# Reading a Helical Binder on an ArsR-Family Repressor Surface

The target is a bacterial transcriptional regulator of the ArsR family. The surface the binder covers is mostly helical and has a greasy centre of leucine, isoleucine, phenylalanine and alanine side chains. Charged and polar residues lie around it, and the flexible start of the target chain sits at one edge. The binder is a 73-residue minibinder that lays two helices across this surface. All structures here are computed models, and every shift in binding is a prediction, not a laboratory measurement.

Target sequence: MSQQTMNYLRDCLPIFEMLGDENRQNIAILLFANDRLNVGELTDMIHLSRPAVSHHLKLMLYAELVEVAQEGKERYYRLKAEATLQRLKNLTNSLENDIKNRESK

Starting binder sequence: GRKSEKIFDIAKDLLERSLKLAKKFKKELKKADDKDKKEKKEIILFLKLLQASFKFNIVLLIAAEPKEKKKKS

This is the structural model for those sequences.
Amino acid sequence: MSQQTMNYLRDCLPIFEMLGDENRQNIAILLFANDRLNVGELTDMIHLSRPAVSHHLKLMLYAELVEVAQEGKERYYRLKAEATLQRLKNLTNSLENDIKNRESK
Amino acid sequence: GRKSEKIFDIAKDLLERSLKLAKKFKKELKKADDKDKKEKKEIILFLKLLQASFKFNIVLLIAAEPKEKKKKS
């Protein structure tokens, strides 16, 4: 596999780690479906405590799956859907190219 | 089309391509000799990452449905 593919793979590892948890999958669904939500709103929609929701959002923020914006005293989270799709697209494209080159003479 | 429809189309395409790649890597893993331990580890790692791509694309496909308020998820 090419060095480019290995770099894209490393970039995508946090996506795998985050989406291995069913609660984070549900949080991602809720954020994209509702455009943006704060912790209180998310807590009302999911069977988790407020500290647990906040912890998941912090992990997802570090993995760059979500972004946060301060509006007054509230912090609103949004799924970084396009950016994350681009990270996965880069890996998929690079993998397809590596396989194509390996299969052709 | 809307932004949600654009994202839905992209996620659907990536899901199909990821499944195709996963089928190829699963075949390569079955063929890999025990002598090719490095190749086997790389294939397993790529299969794990294709699962992450699969999960995220499914998240977007589910969430891009504009009618989920009235329907079971």

Each variant is built on the working design, the best so far, and is compared with it.

1. Would S18->R + I62->V strengthen how the binder grips the target? On binder helix 1, S18 only grazes target T92. On helix 2, I62 rests against target I29.
Result: No, predicted binding stays roughly where it was, and the working design is unchanged. R18 now lies against T92, and V62 keeps I29. Valine is still greasy, which may be why that swap costs little; the arginine's added contact brings no visible benefit.

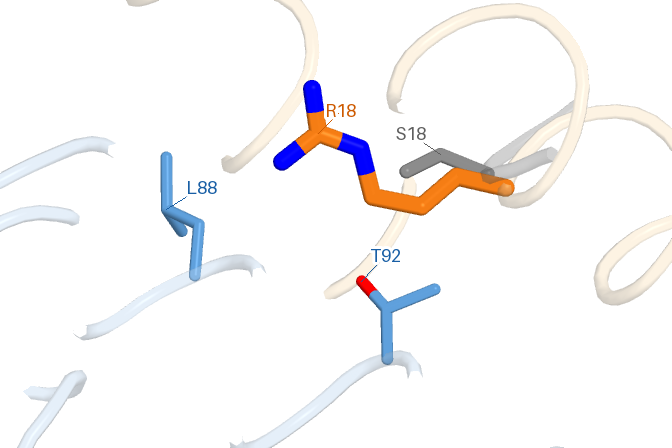
The S18->R mutation beside target residues L88 and T92, with the old side chain gray, the new one orange and the target's residues blue. These views use one predicted model apiece and draw its polar contacts as dashes; the discussion ignores those that don't recur across predictions.

2. Does S18->T + L21->K + L45->V favour binding or disfavour it? S18 grazes T92. L21, also on helix 1, touches target T92, L95 and E96, while L45 on helix 2 covers target L9.
Result: Disfavours it, by a large predicted margin, so the working design stays. The model finds no dependable placement, so new contacts can't be read. One plausible factor is that K21 puts a charge where leucine met greasy L95, but the three mutations aren't separated.

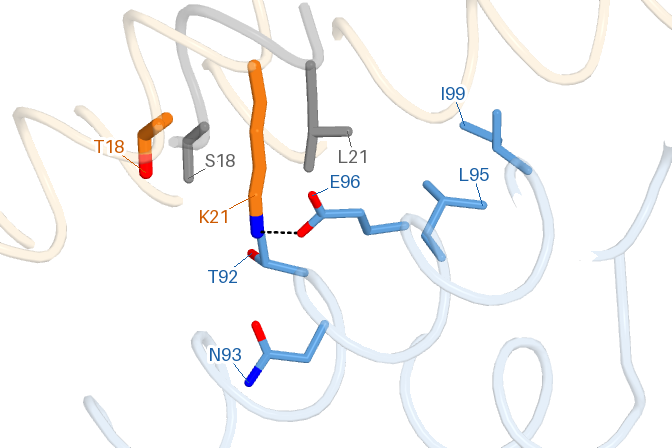
The L21->K and S18->T mutations near target residues T92, N93, L95, E96 and I99.

3. Assume K24->Y + A52->G were introduced. Is binding to the target predicted to drop? K24 on helix 1 lies on target I99 and forms a salt bridge with target E103. A52 on helix 2 touches target F16.
Result: No, it's predicted to rise, and this variant becomes the working design. Y24 keeps I99 but gives up the salt bridge, and G52 hardly reaches F16. The tyrosine's aromatic ring may suit greasy I99 better than lysine does, though the pair was tested together.

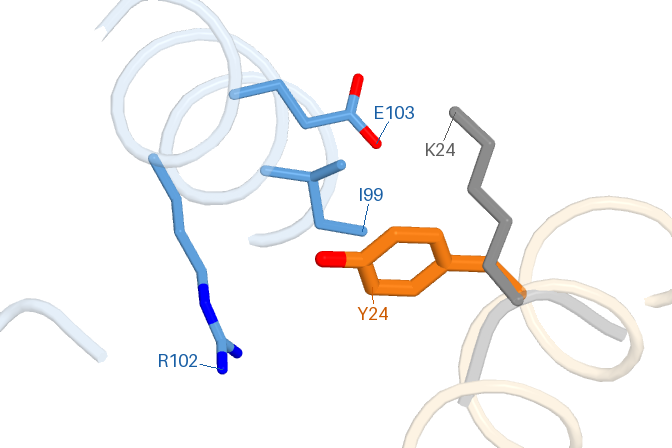
The K24->Y mutation near target residues I99, R102 and E103.

4. Would R17->K + S53->I + A63->G strengthen how the binder grips the target? R17 on helix 1 lies on T92, hydrogen-bonds to target N93 and pairs with oppositely charged E96. On helix 2, S53 grazes target F16 and L88, and A63 touches I29, F32 and A33.
Result: Yes, it strengthens predicted binding by a large margin, and the variant is carried forward. K17 keeps its bonds to N93 and E96, I53 now rests firmly on F16 and L88, and G63 loses most of its contact. Elsewhere, binder K6 gains a salt bridge with target E82. Greasy isoleucine facing F16 and L88 is a likely contributor, but no mutation is isolated.

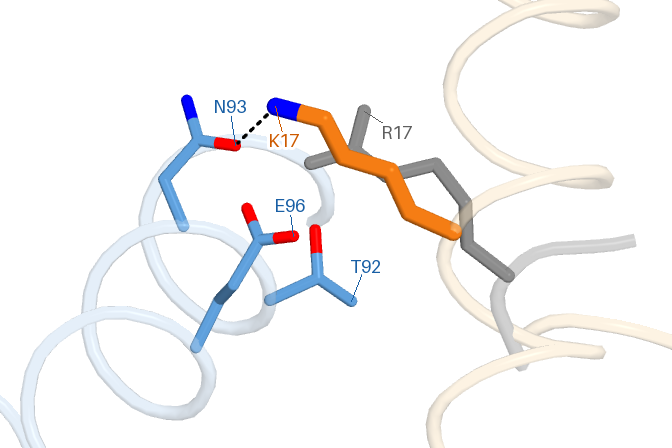
The R17->K mutation near target residues T92, N93 and E96.

5. Does Y24->A + V59->A favour binding or disfavour it? Y24 covers I99, and V59 on helix 2 sits against target A28 and I29.
Result: Disfavours it, with a large predicted loss; the working design is kept. No reliable placement emerges, so there are no new contacts to compare. Both mutations remove bulk from greasy contacts, which could explain the fall, but their shares are unknown.

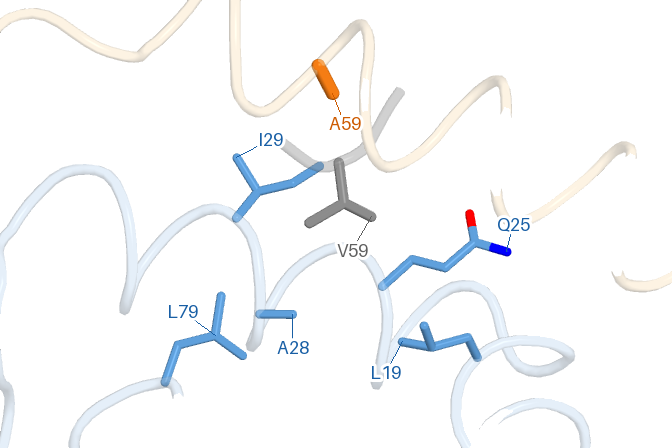
The V59->A mutation near target residues L19, Q25, A28, I29 and L79.

6. Assume E39->R + F46->S + A64->K were introduced. Is binding to the target predicted to drop? All three sit on helix 2. E39 has no steady contact, F46 covers target M1 and L95, and A64 grazes F32.
Result: No, it's predicted to rise, and this becomes the working design. R39 lies against target R102 despite their like charges, S46 barely reaches M1 and L95, and K64 still only grazes F32. A salt bridge from binder D13 to target K89 is lost, while L45 now touches M1 and L9. Those greasy contacts may partly make up for the lost phenylalanine, but the contacts don't fully explain the gain.

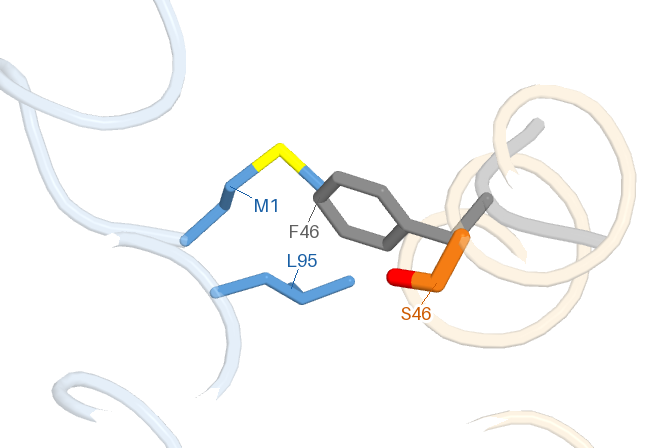
The F46->S mutation near target residues M1 and L95.

7. Would V59->I + K67->N + K70->I strengthen how the binder grips the target? V59 sits on A28 and I29. In the binder's tail, K67 touches A33 and K70 grazes target M45.
Result: No, predicted binding stays roughly where it was, and the working design stands. I59 reaches L19 and Q25 as well as A28 and I29. N67 loses A33, while I70 rests on I29 and its backbone hydrogen-bonds to target N34. L21 loses T92 and F56 loses L65, so gains and losses may cancel.

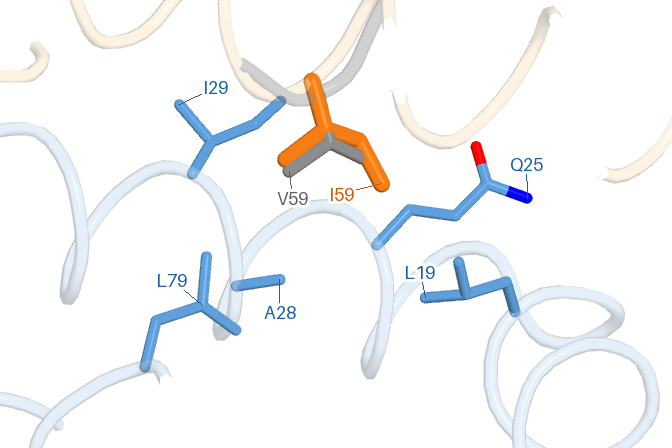
The V59->I mutation near target residues L19, Q25, A28, I29 and L79.

8. Does S18->D + L49->A favour binding or disfavour it? S18 grazes T92, while L49 on helix 2 covers L9, F16 and target L91.
Result: Neither, it seems; the prediction is nearly level, and the working design remains. D18 hydrogen-bonds to T92, but A49 only skims its three former partners, and L21 loses T92. The new polar contact may offset the lost greasy ones, though the two effects can't be told apart.

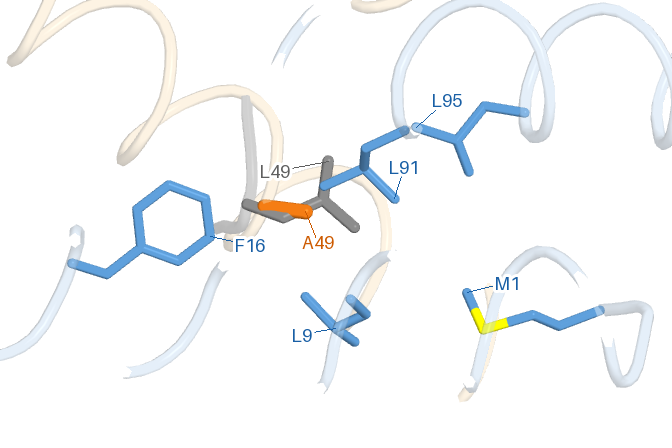
The L49->A mutation near target residues M1, L9, F16, L91 and L95.

9. Assume K17->R + K64->A + E68->N were introduced. Is binding to the target predicted to drop? K17 touches T92, hydrogen-bonds to N93 and forms a salt bridge with E96. K64 grazes F32, and E68 in the tail grazes M45.
Result: No, it's predicted to stay level, so the working design doesn't change. R17 keeps the bonds to N93 and E96, A64 still grazes F32, and N68 touches I29 while its backbone hydrogen-bonds to N34. Lysine and arginine are both positively charged, so either can plausibly serve E96.

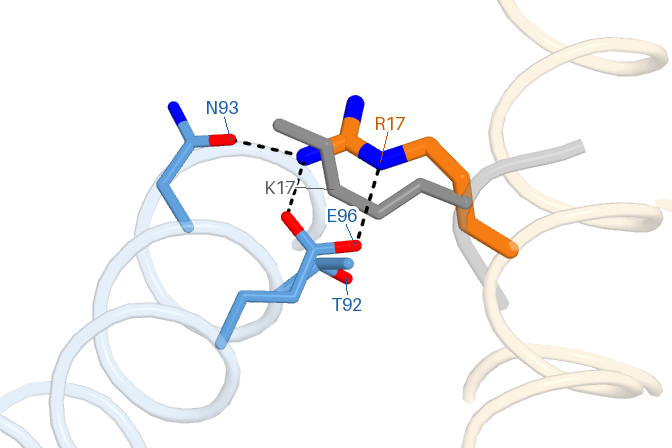
The K17->R mutation near target residues T92, N93 and E96.

10. Would R39->E + S46->D strengthen how the binder grips the target? R39 lies against R102, and S46 grazes M1 and L95.
Result: No, it weakens the predicted grip greatly, and the working design is retained. E39 makes no steady contact, and D46 still only grazes M1 and L95. Binder E42 loses its side-chain hydrogen bond to the backbone of M1, and L45 loses M1 and L9. The lost contacts near M1 fit the decline, whereas simple charge attraction between E39 and R102 would have suggested the opposite.

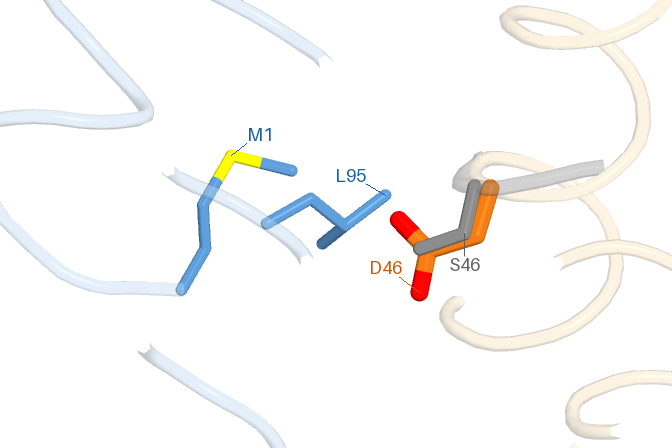
The S46->D mutation near target residues M1 and L95.

11. Does L21->G + Y24->H + L50->I favour binding or disfavour it? L21 touches T92 and E96. Y24 touches I99 and E103 and hydrogen-bonds to E103. L50 on helix 2 grazes T92.
Result: Disfavours it, with a large predicted loss; the working design stays in place. G21 makes no steady contact, H24 keeps only I99, and I50 gains L95. Glycine has no side chain to replace leucine's contacts, a likely part of the loss, though the histidine may contribute too.

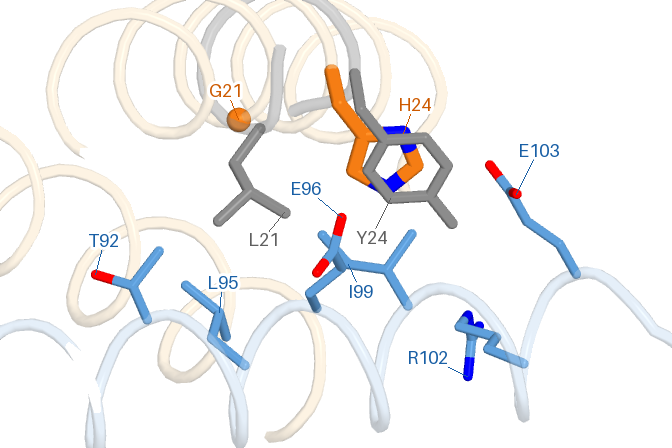
The Y24->H and L21->G mutations near target residues T92, L95, E96, I99, R102 and E103.

12. Assume L21->Y + F56->L were introduced. Is binding to the target predicted to drop? L21 touches T92 and E96. F56 on helix 2 fills a greasy pocket formed by L19, L65, L79, T84, L85 and L88.
Result: Yes, it's predicted to drop sharply, so the working design is untouched. Y21 hydrogen-bonds to E96 and reaches I99, but L56 keeps only L19, T84 and L88. Leucine is smaller than phenylalanine and may fill the pocket less well; the change at 21 could also matter.

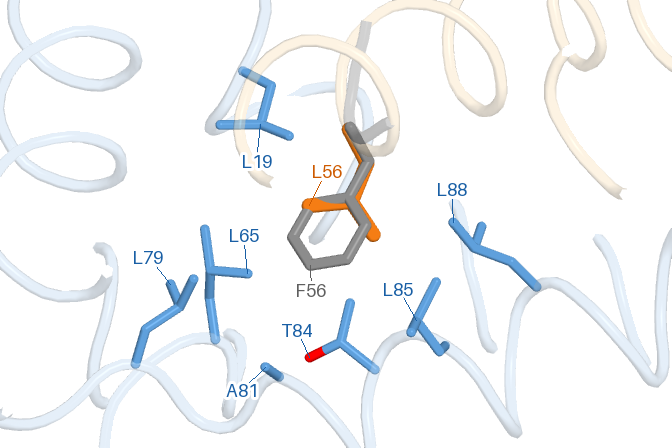
The F56->L mutation near target residues L19, L65, L79, A81, T84, L85 and L88.

13. Would L60->G + I62->V + P66->L strengthen how the binder grips the target? L60 on helix 2 covers F32 and L85, I62 rests on I29, and P66 in the tail grazes A33.
Result: No, it weakens the predicted grip, and the working design holds. G60 touches nothing steadily, V62 keeps I29, and L66 gains A33. Losing the greasy side chain at 60 is the likeliest cause, though the variant doesn't isolate it.

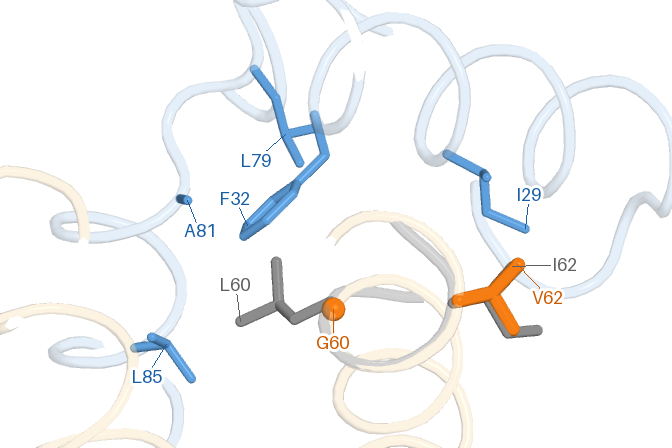
The L60->G and I62->V mutations near target residues I29, F32, L79, A81 and L85.

14. Does I7->M + L21->N + F56->H favour binding or disfavour it? I7 on helix 1 touches F32 and target A81, L21 touches T92 and E96, and F56 fills its leucine-lined pocket.
Result: Disfavours it, by a large predicted margin; the working design is kept. The modelled placement is too uncertain to read new contacts. Histidine is more polar than phenylalanine and may sit poorly among leucines, but all three mutations share the result.

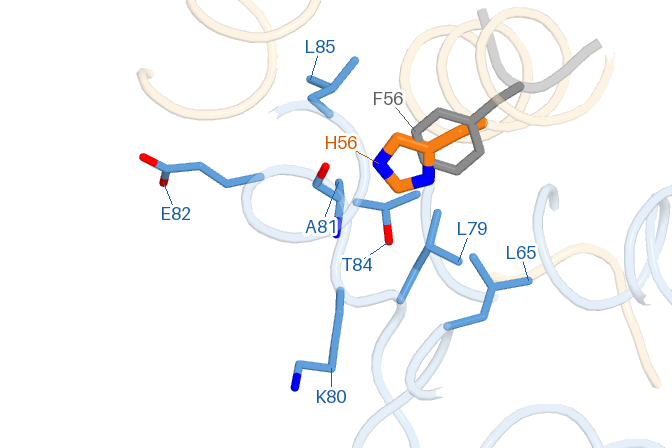
The F56->H mutation, with the variant laid onto the earlier design's pose, near target residues L65, L79, K80, A81, E82, T84 and L85.

15. Assume L14->K + L21->V + L60->F were introduced. Is binding to the target predicted to drop? L14 on helix 1 touches L88 and T92, L21 touches T92 and E96, and L60 covers F32 and L85.
Result: Yes, it's predicted to drop a long way, and the working design is still the one to beat. Its position on the target can't be modelled with confidence, so contacts offer no guide. K14 would place a charge near greasy L88, a possible cost, but the blame can't be divided.

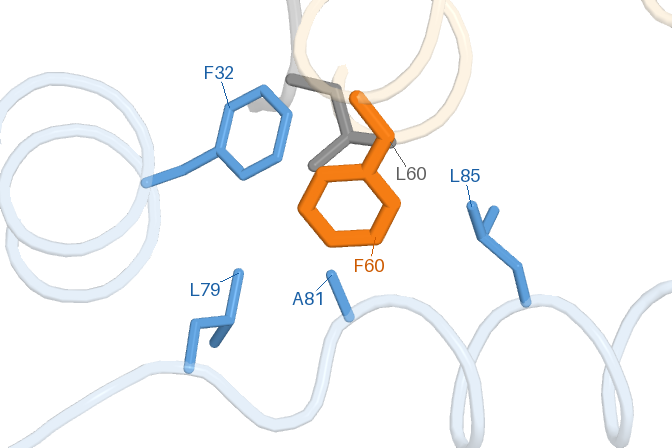
The L60->F mutation near target residues F32, L79, A81 and L85.

16. Would L45->A + I53->V + L60->I strengthen how the binder grips the target? L45 touches M1 and L9, I53 rests on F16 and L88, and L60 covers F32 and L85.
Result: No, predicted binding stays roughly where it was, and the working design is not replaced. A45 only grazes M1, V53 keeps both partners, and I60 holds F32 while exchanging L85 for A81. Valine and isoleucine are still greasy, which may explain why little changes.

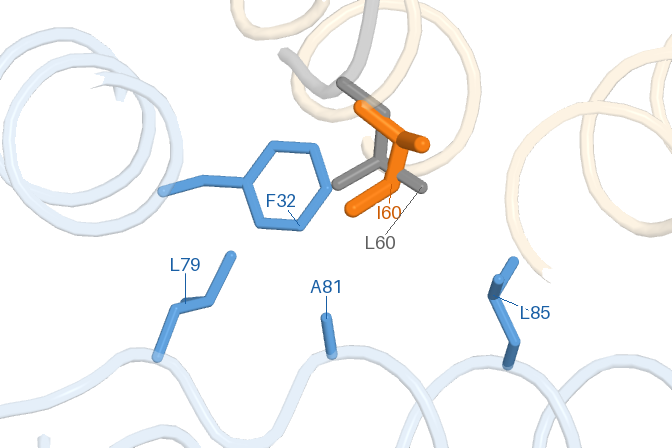
The L60->I mutation near target residues F32, L79, A81 and L85.

The best design overall is therefore the one set by the sixth variant. It carries R17->K, K24->Y, E39->R, F46->S, A52->G, S53->I, A63->G and A64->K, and its predicted binding is far better than the starting design's.

Final binder sequence: GRKSEKIFDIAKDLLEKSLKLAKYFKKELKKADDKDKKRKKEIILSLKLLQGIFKFNIVLLIGKEPKEKKKKS

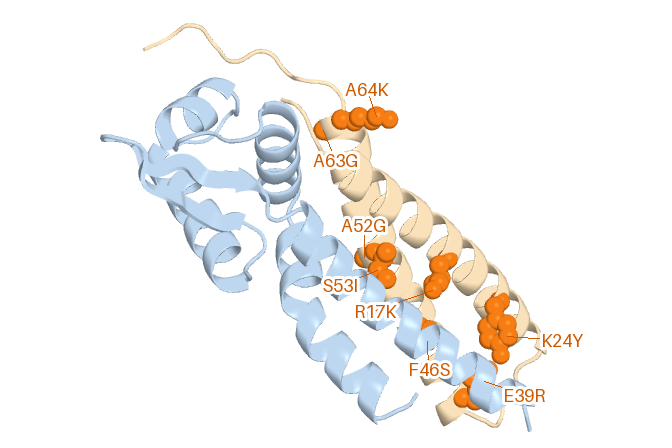
The whole final complex, with the target pale blue, the binder pale orange and the side chains that differ from the start shown as orange spheres.

What does this target want from a binder? The predictions favour greasy side chains over its leucine-rich centre. F56 fills the largest pocket, and both replacements tried there accompany large losses, always alongside a change at 21. L21 looks equally sensitive: lysine, glycine, tyrosine, asparagine and valine all appear in much weaker variants, though never alone. At 60, leucine or isoleucine seems suitable, while glycine and phenylalanine appear in weaker variants. At 53, isoleucine or valine suits F16 and L88, and at 59, valine or isoleucine looks safer than alanine.

Around the edge, a positive charge at 17 suits E96, and lysine and arginine seem interchangeable. Tyrosine at 24 is favoured beside I99 and E103; alanine and histidine there accompany large losses. Near M1, R39 with S46 is favoured over E39 with D46, for reasons the contacts only partly show. Some positions are more forgiving: L49->A and L45->A each appear in variants that hold level. The predictions advise against stripping bulk from the centre or placing polar or charged groups there, and against assuming that every added contact improves binding.